# Shaping a minibinder against a clostridial LTD protein

The target is an LTD domain-containing protein from Clostridium, and the sequence used here may be just one domain of it.

Target sequence: MSTNVKIAFINNNIKERNGELHLNDEWIRIENVSNRRINMFGWELWHWKPSKQYSLIYRFPKRIDNLFWTLDPGEIIILFTGYGSNKFIEETSDHKSEFHFYCGKNSFIWNNAGDIACLFDTESMTSTLAVP

Our starting point is a 94-residue minibinder: DEEDEDEEEEEELGENGEDLEPRIEKIISQLEDLLDKLKKGQKPDARRLRRVLRKAAIVVQSDSEVAKKYQPELLNLAADIFYLLKEKAEKKQQ

Structure prediction before any mutation:
């Protein structure tokens, strides 16, 4: 039994641009680190601040632009905090194929060190990562 | 797409006008049962686990004076569950 999809990185070192903070500069990278194609429909990402609060942040959809999607080996997900349209960005010489999903929040999620991002597949919690 | 929905509908606290306190006490009992299963090394039904945690999260985030009385207990139960789940997830990664 091995972990096949993991939370790989939390990007939360947000800098002002033109005097403004941008919600989509905050994001989480999730990676398929297995050699198998993974269907993530119904998988969930949760935020947990021990002894204080926890909540469901994002539930992965069945389709992107009306097409079924899967996370193939080595592909990544970027889950942005703010608003946007889900999309697939094909591999280039510079990066592997990646999916963009959007939490649709009006405030930053991952700005408190020690909070925990928790990824659930359909059977159990399968990956965690502490906010730096 | 939006046509694909969860297999189970979420229940929301307070929507039907029922007394909030019995509903919160039911959530506590459900969390205690799930925690007991996890402590015994059993694997509770994952969809039920997440549903009960979501219901408890709503109470934890509520400004209701009734809800506030139960928030410390709910948070302790949820924390115990999250710690056990995290421990299991970390062992699988090793």
């Amino acid at each position: 039994m091995s972990t096949n999809v993991k939370i790989a990185f939390i990007n939360n070192n947000i800098k002002e641009r033109n005097g403004e903070l941008h919600l989509n500069d905050e994001w989480i990278r999730i990676e398929n680190v297995s050699n198998r194609r993974i269907n993530m429909f119904g998988w969930e990402l949760w935020h947990w601040k021990p002894s204080k609060q926890y909540s469901l942040i994002y539930r992965f959809p069945k389709r992107i632009d009306n097409l079924f999607w899967t996370l193939d080996p080595g592909e990544i997900i970027i889950l942005f905090t703010g608003y946007g349209s889900n999309k697939f960005i094909e591999e280039t010489s510079d990066h592997k194929s990646e999916f963009h999903f959007y939490c649709g929040k009006n405030s930053f999620i991952w700005n408190n060190a020690g909070d925990i991002a928790c990824l659930f597949d359909t059977e159990s919690m399968t990956s965690t990562l502490a906010v730096p | 797409d939006e046509e694909d929905e969860d297999e189970e509908e979420e229940e929301e606290l307070g929507e039907n006008g029922e007394d909030l306190e019995p509903r919160i006490e039911k959530i506590i009992s459900q969390l205690e049962d799930l925690l007991d299963k996890l402590k015994k090394g059993q694997k509770p039904d994952a969809r039920r686990l997440r549903r009960v945690l979501r219901k408890a999260a709503i109470v934890v985030q509520s400004d209701s004076e009734v809800a506030k009385k139960y928030q410390p207990e709910l948070l302790n139960l949820a924390a115990d569950i999250f710690y056990l789940l995290k421990e299991k997830a970390e062992k699988k990664q090793q």

The site is a face of the target's strands and adjoining loops. It offers aromatic and nonpolar side chains, including W46, W48, Y54, F120 and M125, along with charged ones such as E44, R59 and E123. The binder meets it mainly with helices 3 and 4.

Every structure here comes from a model, and every effect on binding is predicted from those modelled interfaces rather than measured. Each round makes one substitution in the binder and compares the variant with the best design so far.

## The tip of helix 4 and the patch around E44

Problem, round 1: Is Q93N predicted to bind better than the starting design, worse, or the same?

Solution: About the same, so we leave it behind. Binder Q93, at the end of helix 4, rests against target T3. The shorter asparagine keeps that contact and adds a hydrogen bond to the backbone of target T126, without appreciable benefit.

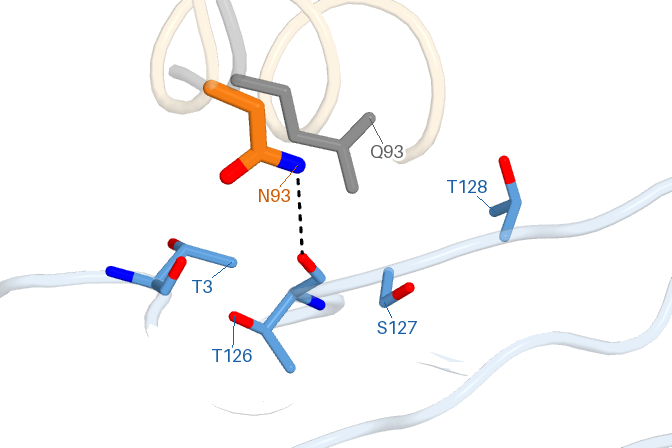
Q93N near target T3 and T126, with the old side chain gray, the new one orange and target residues blue, as in all the close-ups. Dashes in these pictures mark polar contacts in a single prediction; the text goes by what most predictions agree on, which may be fewer bonds.

Problem, round 2: Does R50A make the modelled association less stable?

Solution: Yes, far less. Binder R50, on helix 3, forms a salt bridge with target E44, hydrogen-bonds to the backbone of G42, and lies against E44 and F120. Alanine lacks the charge and reach for this, and the model finds no reliable placement for the variant.

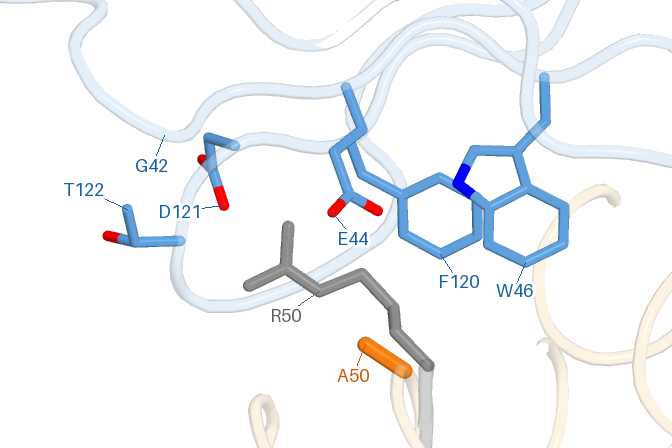
R50A overlaid on the earlier design's pose, with target G42, E44 and F120.

Problem, round 3: What is the predicted effect of R50E on binding?

Solution: Negative, and strongly so. Glutamate restores some length, but brings a negative charge to the spot where arginine pairs with target E44. Repulsion is plausible, though no trustworthy complex emerges to show it.

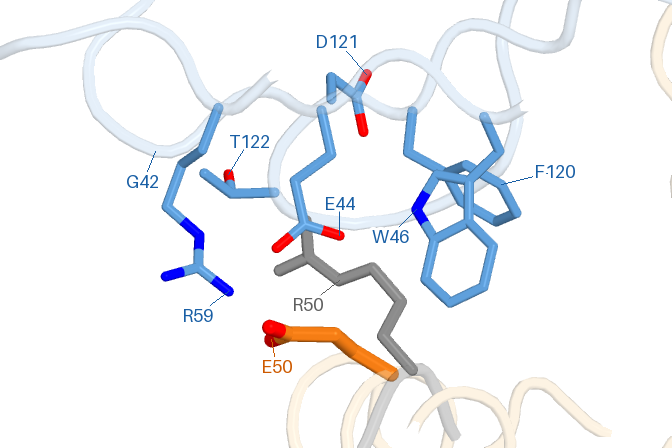
R50E set onto the earlier design's pose, near target G42, E44 and R59.

## The aromatic face and its border

Problem, round 4: Say what F82Y is expected to do to the interaction.

Solution: It loosens it greatly in the prediction. Binder F82, on helix 4, nestles among target W48, Y54, C118, F120 and M125. Tyrosine adds only a hydroxyl, yet the binding pose becomes uncertain. That polar group probably finds too little room, or no suitable partner, in this largely nonpolar pocket.

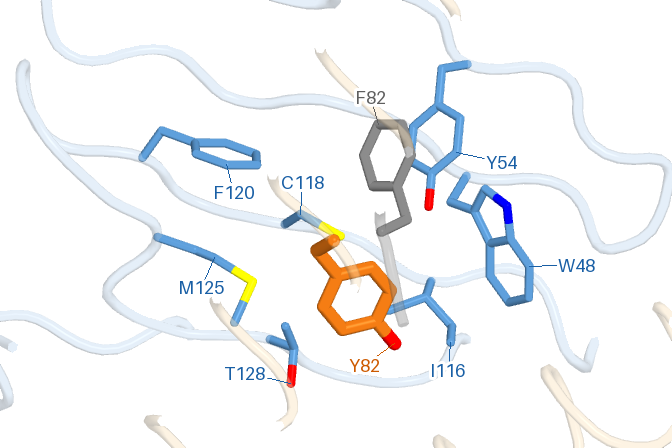
F82Y among target W48, Y54, C118, F120 and M125.

Problem, round 5: How does R50Q compare with the best design so far in predicted binding?

Solution: It is far worse, with no dependable pose. Glutamine can donate a hydrogen bond, as arginine does to target G42, but it is shorter and cannot form the salt bridge with E44.

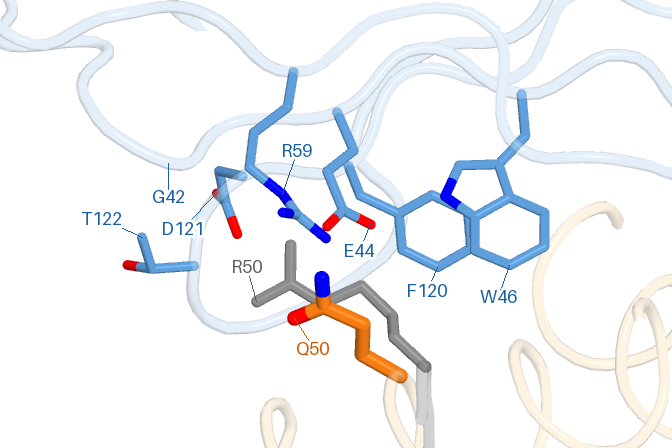
R50Q superimposed on the earlier design's pose, beside target G42, E44 and F120.

Problem, round 6: Is the computed complex less stable with R50N?

Solution: Yes, by a wide margin, and its geometry is again unresolved. Asparagine is neutral and shorter still. Together, these substitutions suggest that the target's G42, E44 and F120 call for length and positive charge, although we cannot separate those requirements.

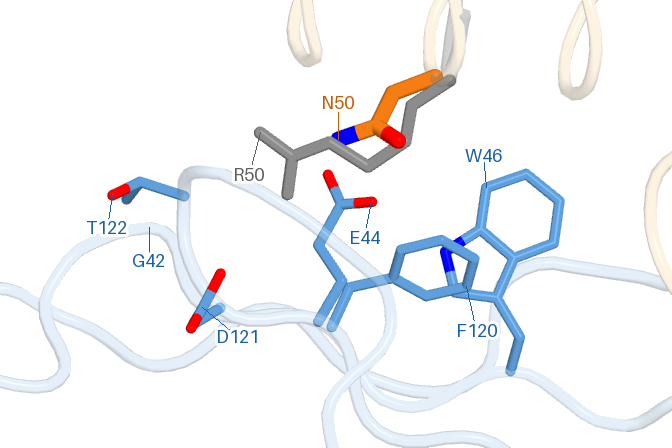
R50N placed in the earlier design's pose, with target G42, E44 and F120.

Problem, round 7: What verdict describes the modelled effect of A78Q?

Solution: Negative, and the loss is large. Binder A78, on helix 4, sits against target Y54. Its methyl group lets the helix approach the ring closely, and glutamine probably crowds that space. The variant cannot be placed with confidence, so this remains an inference.

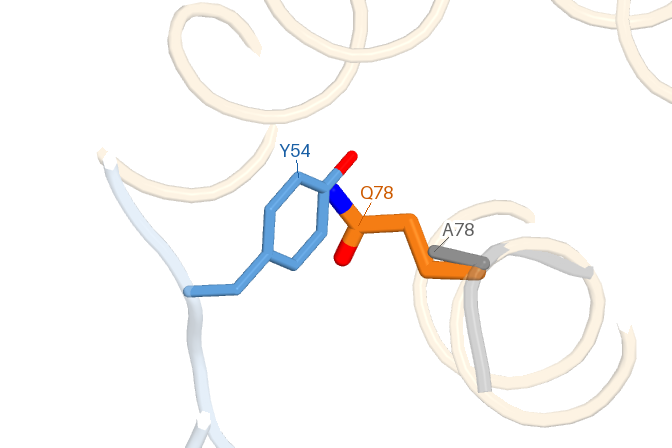
A78Q overlaid on the earlier design's pose, next to target Y54.

Problem, round 8: What does L53R do to the predicted interaction?

Solution: It weakens it severely, leaving no convincing pose. Binder L53, on helix 3, contacts target W46 and Y54, and its backbone hydrogen-bonds to Y54. Arginine has the same backbone, so the likely trouble is a long, charged side chain where a compact hydrophobic one meets the rings.

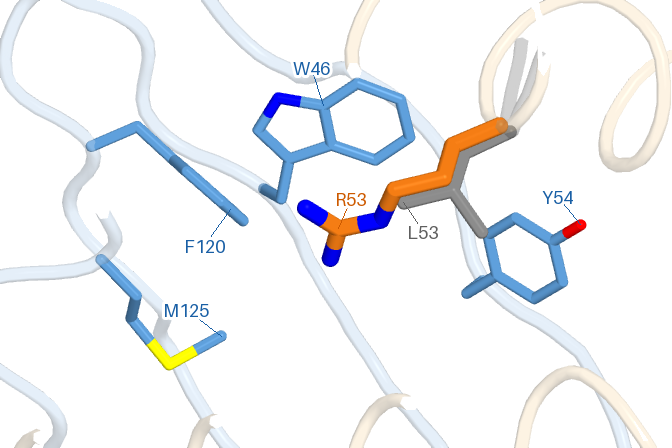
L53R set onto the earlier design's pose, among target W46, Y54, F120 and M125.

Problem, round 9: Should we expect L85N to bind better, worse, or about the same?

Solution: The prediction is much worse, and the model cannot settle on a complex. Binder L85, on helix 4, covers target F120 and M125. Asparagine offers them less nonpolar surface, and burying its amide would probably cost hydrogen bonds to water.

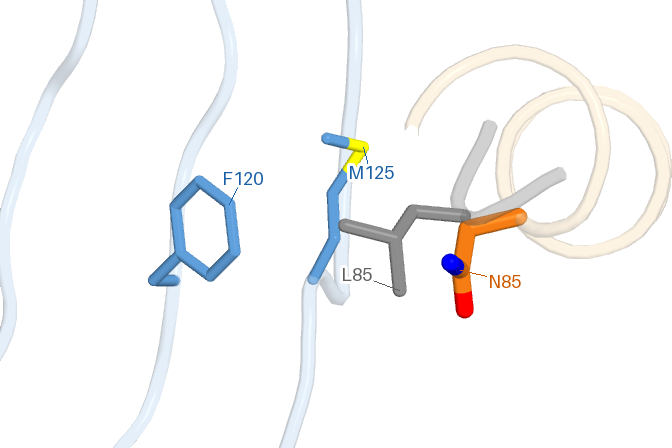
L85N superimposed on the earlier design's pose, facing target F120 and M125.

## The target's N-terminus and the surroundings of Y54

Problem, round 10: Does K92E destabilize the modelled association?

Solution: No, predicted stability is about the same, and we retain lysine. Binder K92, near the end of helix 4, leans on target M1, whereas glutamate only grazes S2 and T3. Binder Q93 meanwhile gains a hydrogen bond to the backbone of target T126. This edge appears tolerant even of a charge reversal.

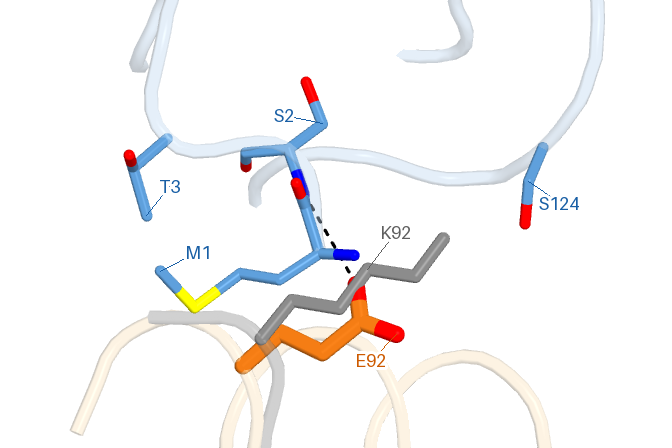
K92E near target M1, S2 and T3.

Problem, round 11: How does L75F affect computed binding?

Solution: Negatively, and by a lot. Binder L75, on helix 4, fits against target K52 and Y54. Phenylalanine is also hydrophobic, but yields no credible pose. Its larger, rigid ring may not fit the space that branched leucine occupies.

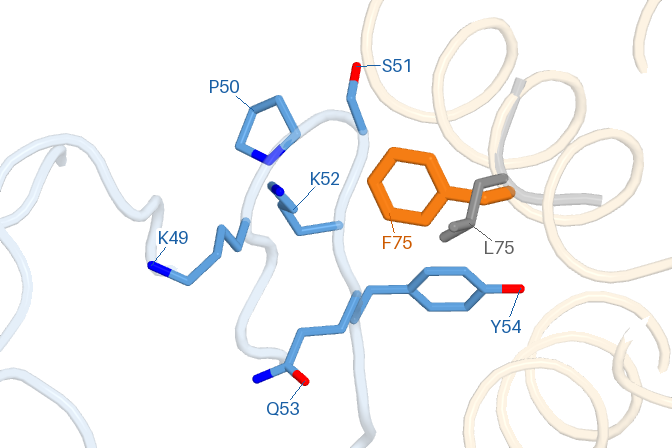
L75F placed in the earlier design's pose, beside the target stretch from K49 to Y54.

Problem, round 12: Say how A56Y changes the predicted interaction.

Solution: It loosens it sharply, and the binder's placement becomes unreliable. Binder A56, on helix 3, only brushes target Y54. A light contact need not mean spare room: tyrosine may collide with the target or disturb the packing of the binder's own helices.

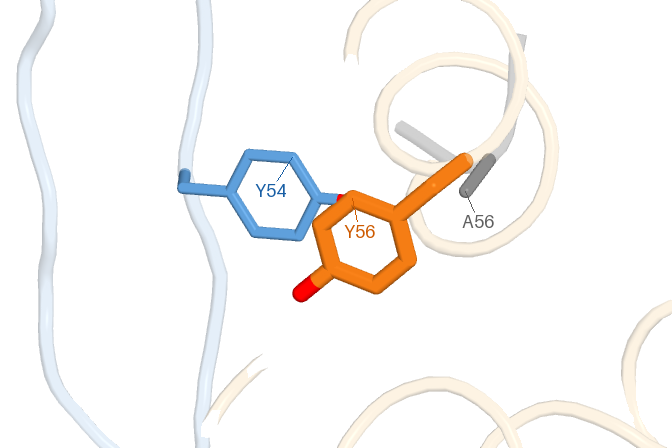
A56Y overlaid on the earlier design's pose, near target Y54.

Problem, round 13: Is A57S better, worse, or the same for predicted binding?

Solution: Better, and it becomes the best design so far. Binder A57, on helix 3, touches target Y54 and hydrogen-bonds to it through the backbone. Serine stays small and does the same, so the contacts do not explain the gain. We carry S57 forward.

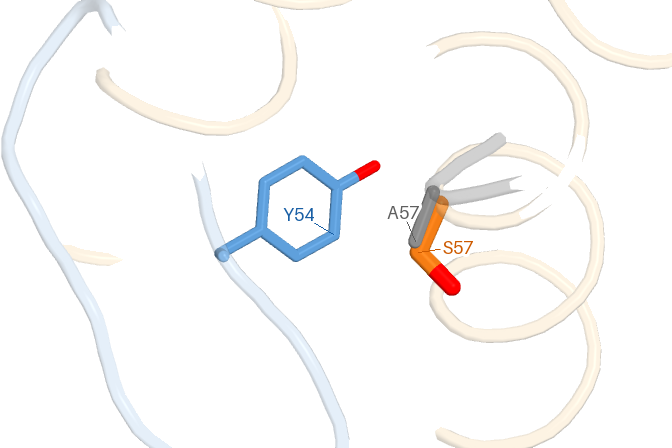
A57S beside target Y54.

## The polar edges of the site

Problem, round 14: With S57 in place, does R50Q make the computed association less stable?

Solution: Yes, far less, with no reliable pose once more. Glutamine still cannot reproduce the charge pairing between binder R50 and target E44, and S57 does not compensate. Arginine stays.

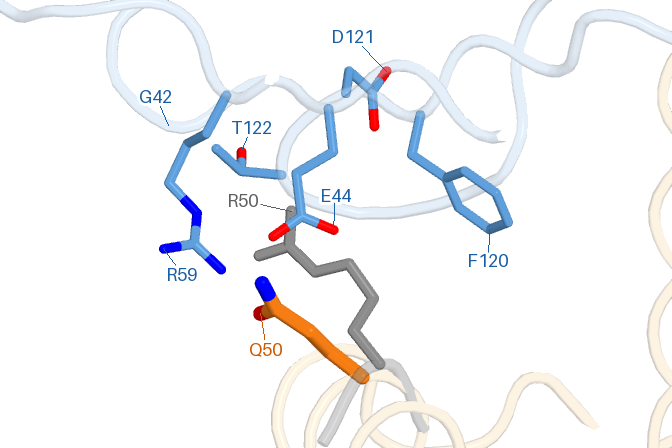
R50Q set onto the earlier design's pose, with target G42, E44 and D121.

Problem, round 15: What is the predicted effect of A79D?

Solution: Positive, and large. Binder A79, on helix 4, scarcely reaches target W48 and S51. Aspartate hydrogen-bonds to both, including the backbone of S51, and rests against P50. Its short carboxylate seems well suited to the donors on this rim, such as the tryptophan's ring NH. Binder R50 also gains a hydrogen bond to the backbone of target D121. We carry D79 forward alongside S57.

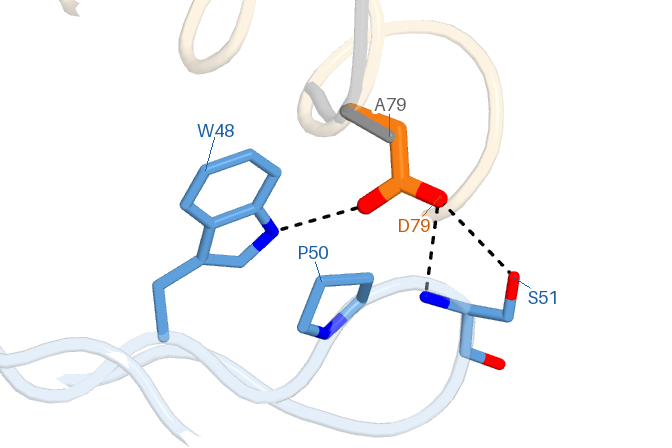
A79D with target W48, P50 and S51.

Problem, round 16: What does R47I do to the modelled interaction?

Solution: Nothing notable; it holds, and we keep R47. Neither arginine nor isoleucine at this helix 3 position stays in contact with the target. Elsewhere, binder K92 gains a backbone hydrogen bond to target S2, while binder R50 loses its bond to D121, with little net effect.

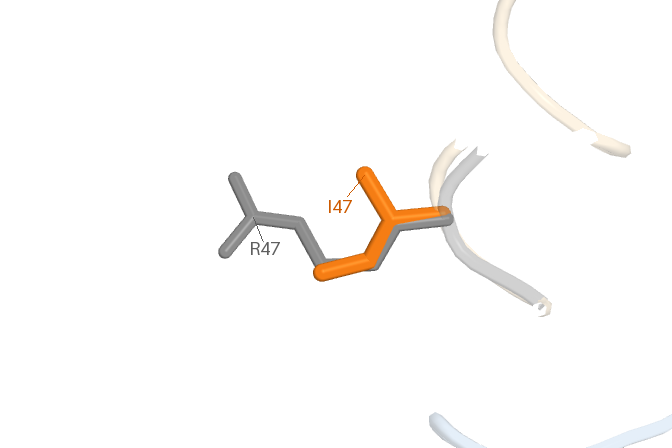
R47I, with no target residue close enough to be drawn.

Problem, round 17: Added to A57S/A79D, is Q93N predicted to be better, worse, or the same?

Solution: About the same, so glutamine remains. In this design, binder Q93 both contacts target T3 and hydrogen-bonds to the backbone of T126. Asparagine only skims them. Gaining that bond in round 1 and losing it here both matter little, which suggests it is dispensable.

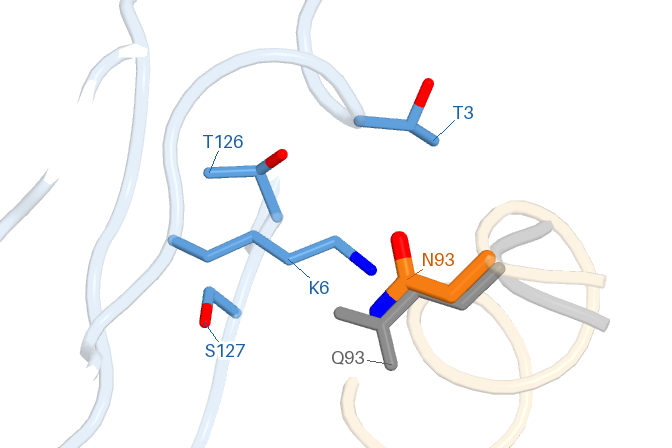
Q93N near target T3, K6, T126 and S127.

## The whole interface

The best design overall is A57S/A79D. It is predicted to bind far better than the starting design, and its interface is modelled with confidence.

Final sequence: DEEDEDEEEEEELGENGEDLEPRIEKIISQLEDLLDKLKKGQKPDARRLRRVLRKASIVVQSDSEVAKKYQPELLNLADDIFYLLKEKAEKKQQ

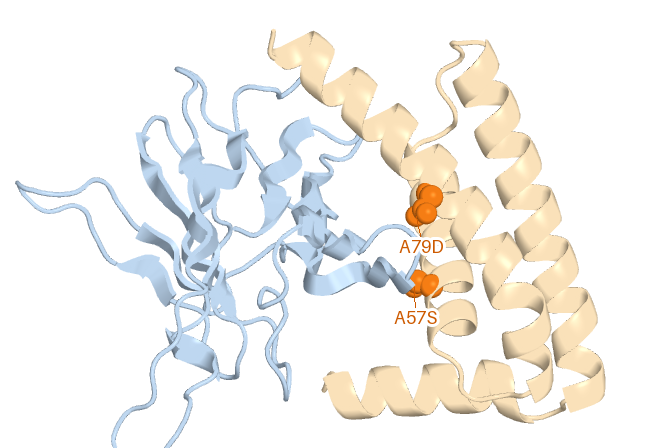
The final complex, with the target pale blue, the binder pale orange, and side chains that differ from the start as orange spheres.

So what does this target want? The predictions favor a closely fitted hydrophobic core: binder F82 in the pocket lined by target W48, Y54, C118, F120 and M125, with binder L53 on target W46 and binder L85 on target F120 and M125. The polar or charged replacements tried here all fare badly, even one added hydroxyl.

Around target Y54, they favor modest size: alanine at binder positions 56 and 78, serine at 57, and leucine at 75. Tyrosine at 56, glutamine at 78 and phenylalanine at 75 are the choices to avoid.

Binder positions 47, 92 and 93 tolerate the substitutions tried but gain nothing notable. The polar contacts that the predictions reward border the core: aspartate at binder position 79, accepting hydrogen bonds from target W48 and S51, and arginine at 50, reaching target E44 and the backbone of G42. At position 50, they argue against shorter neutral or acidic side chains.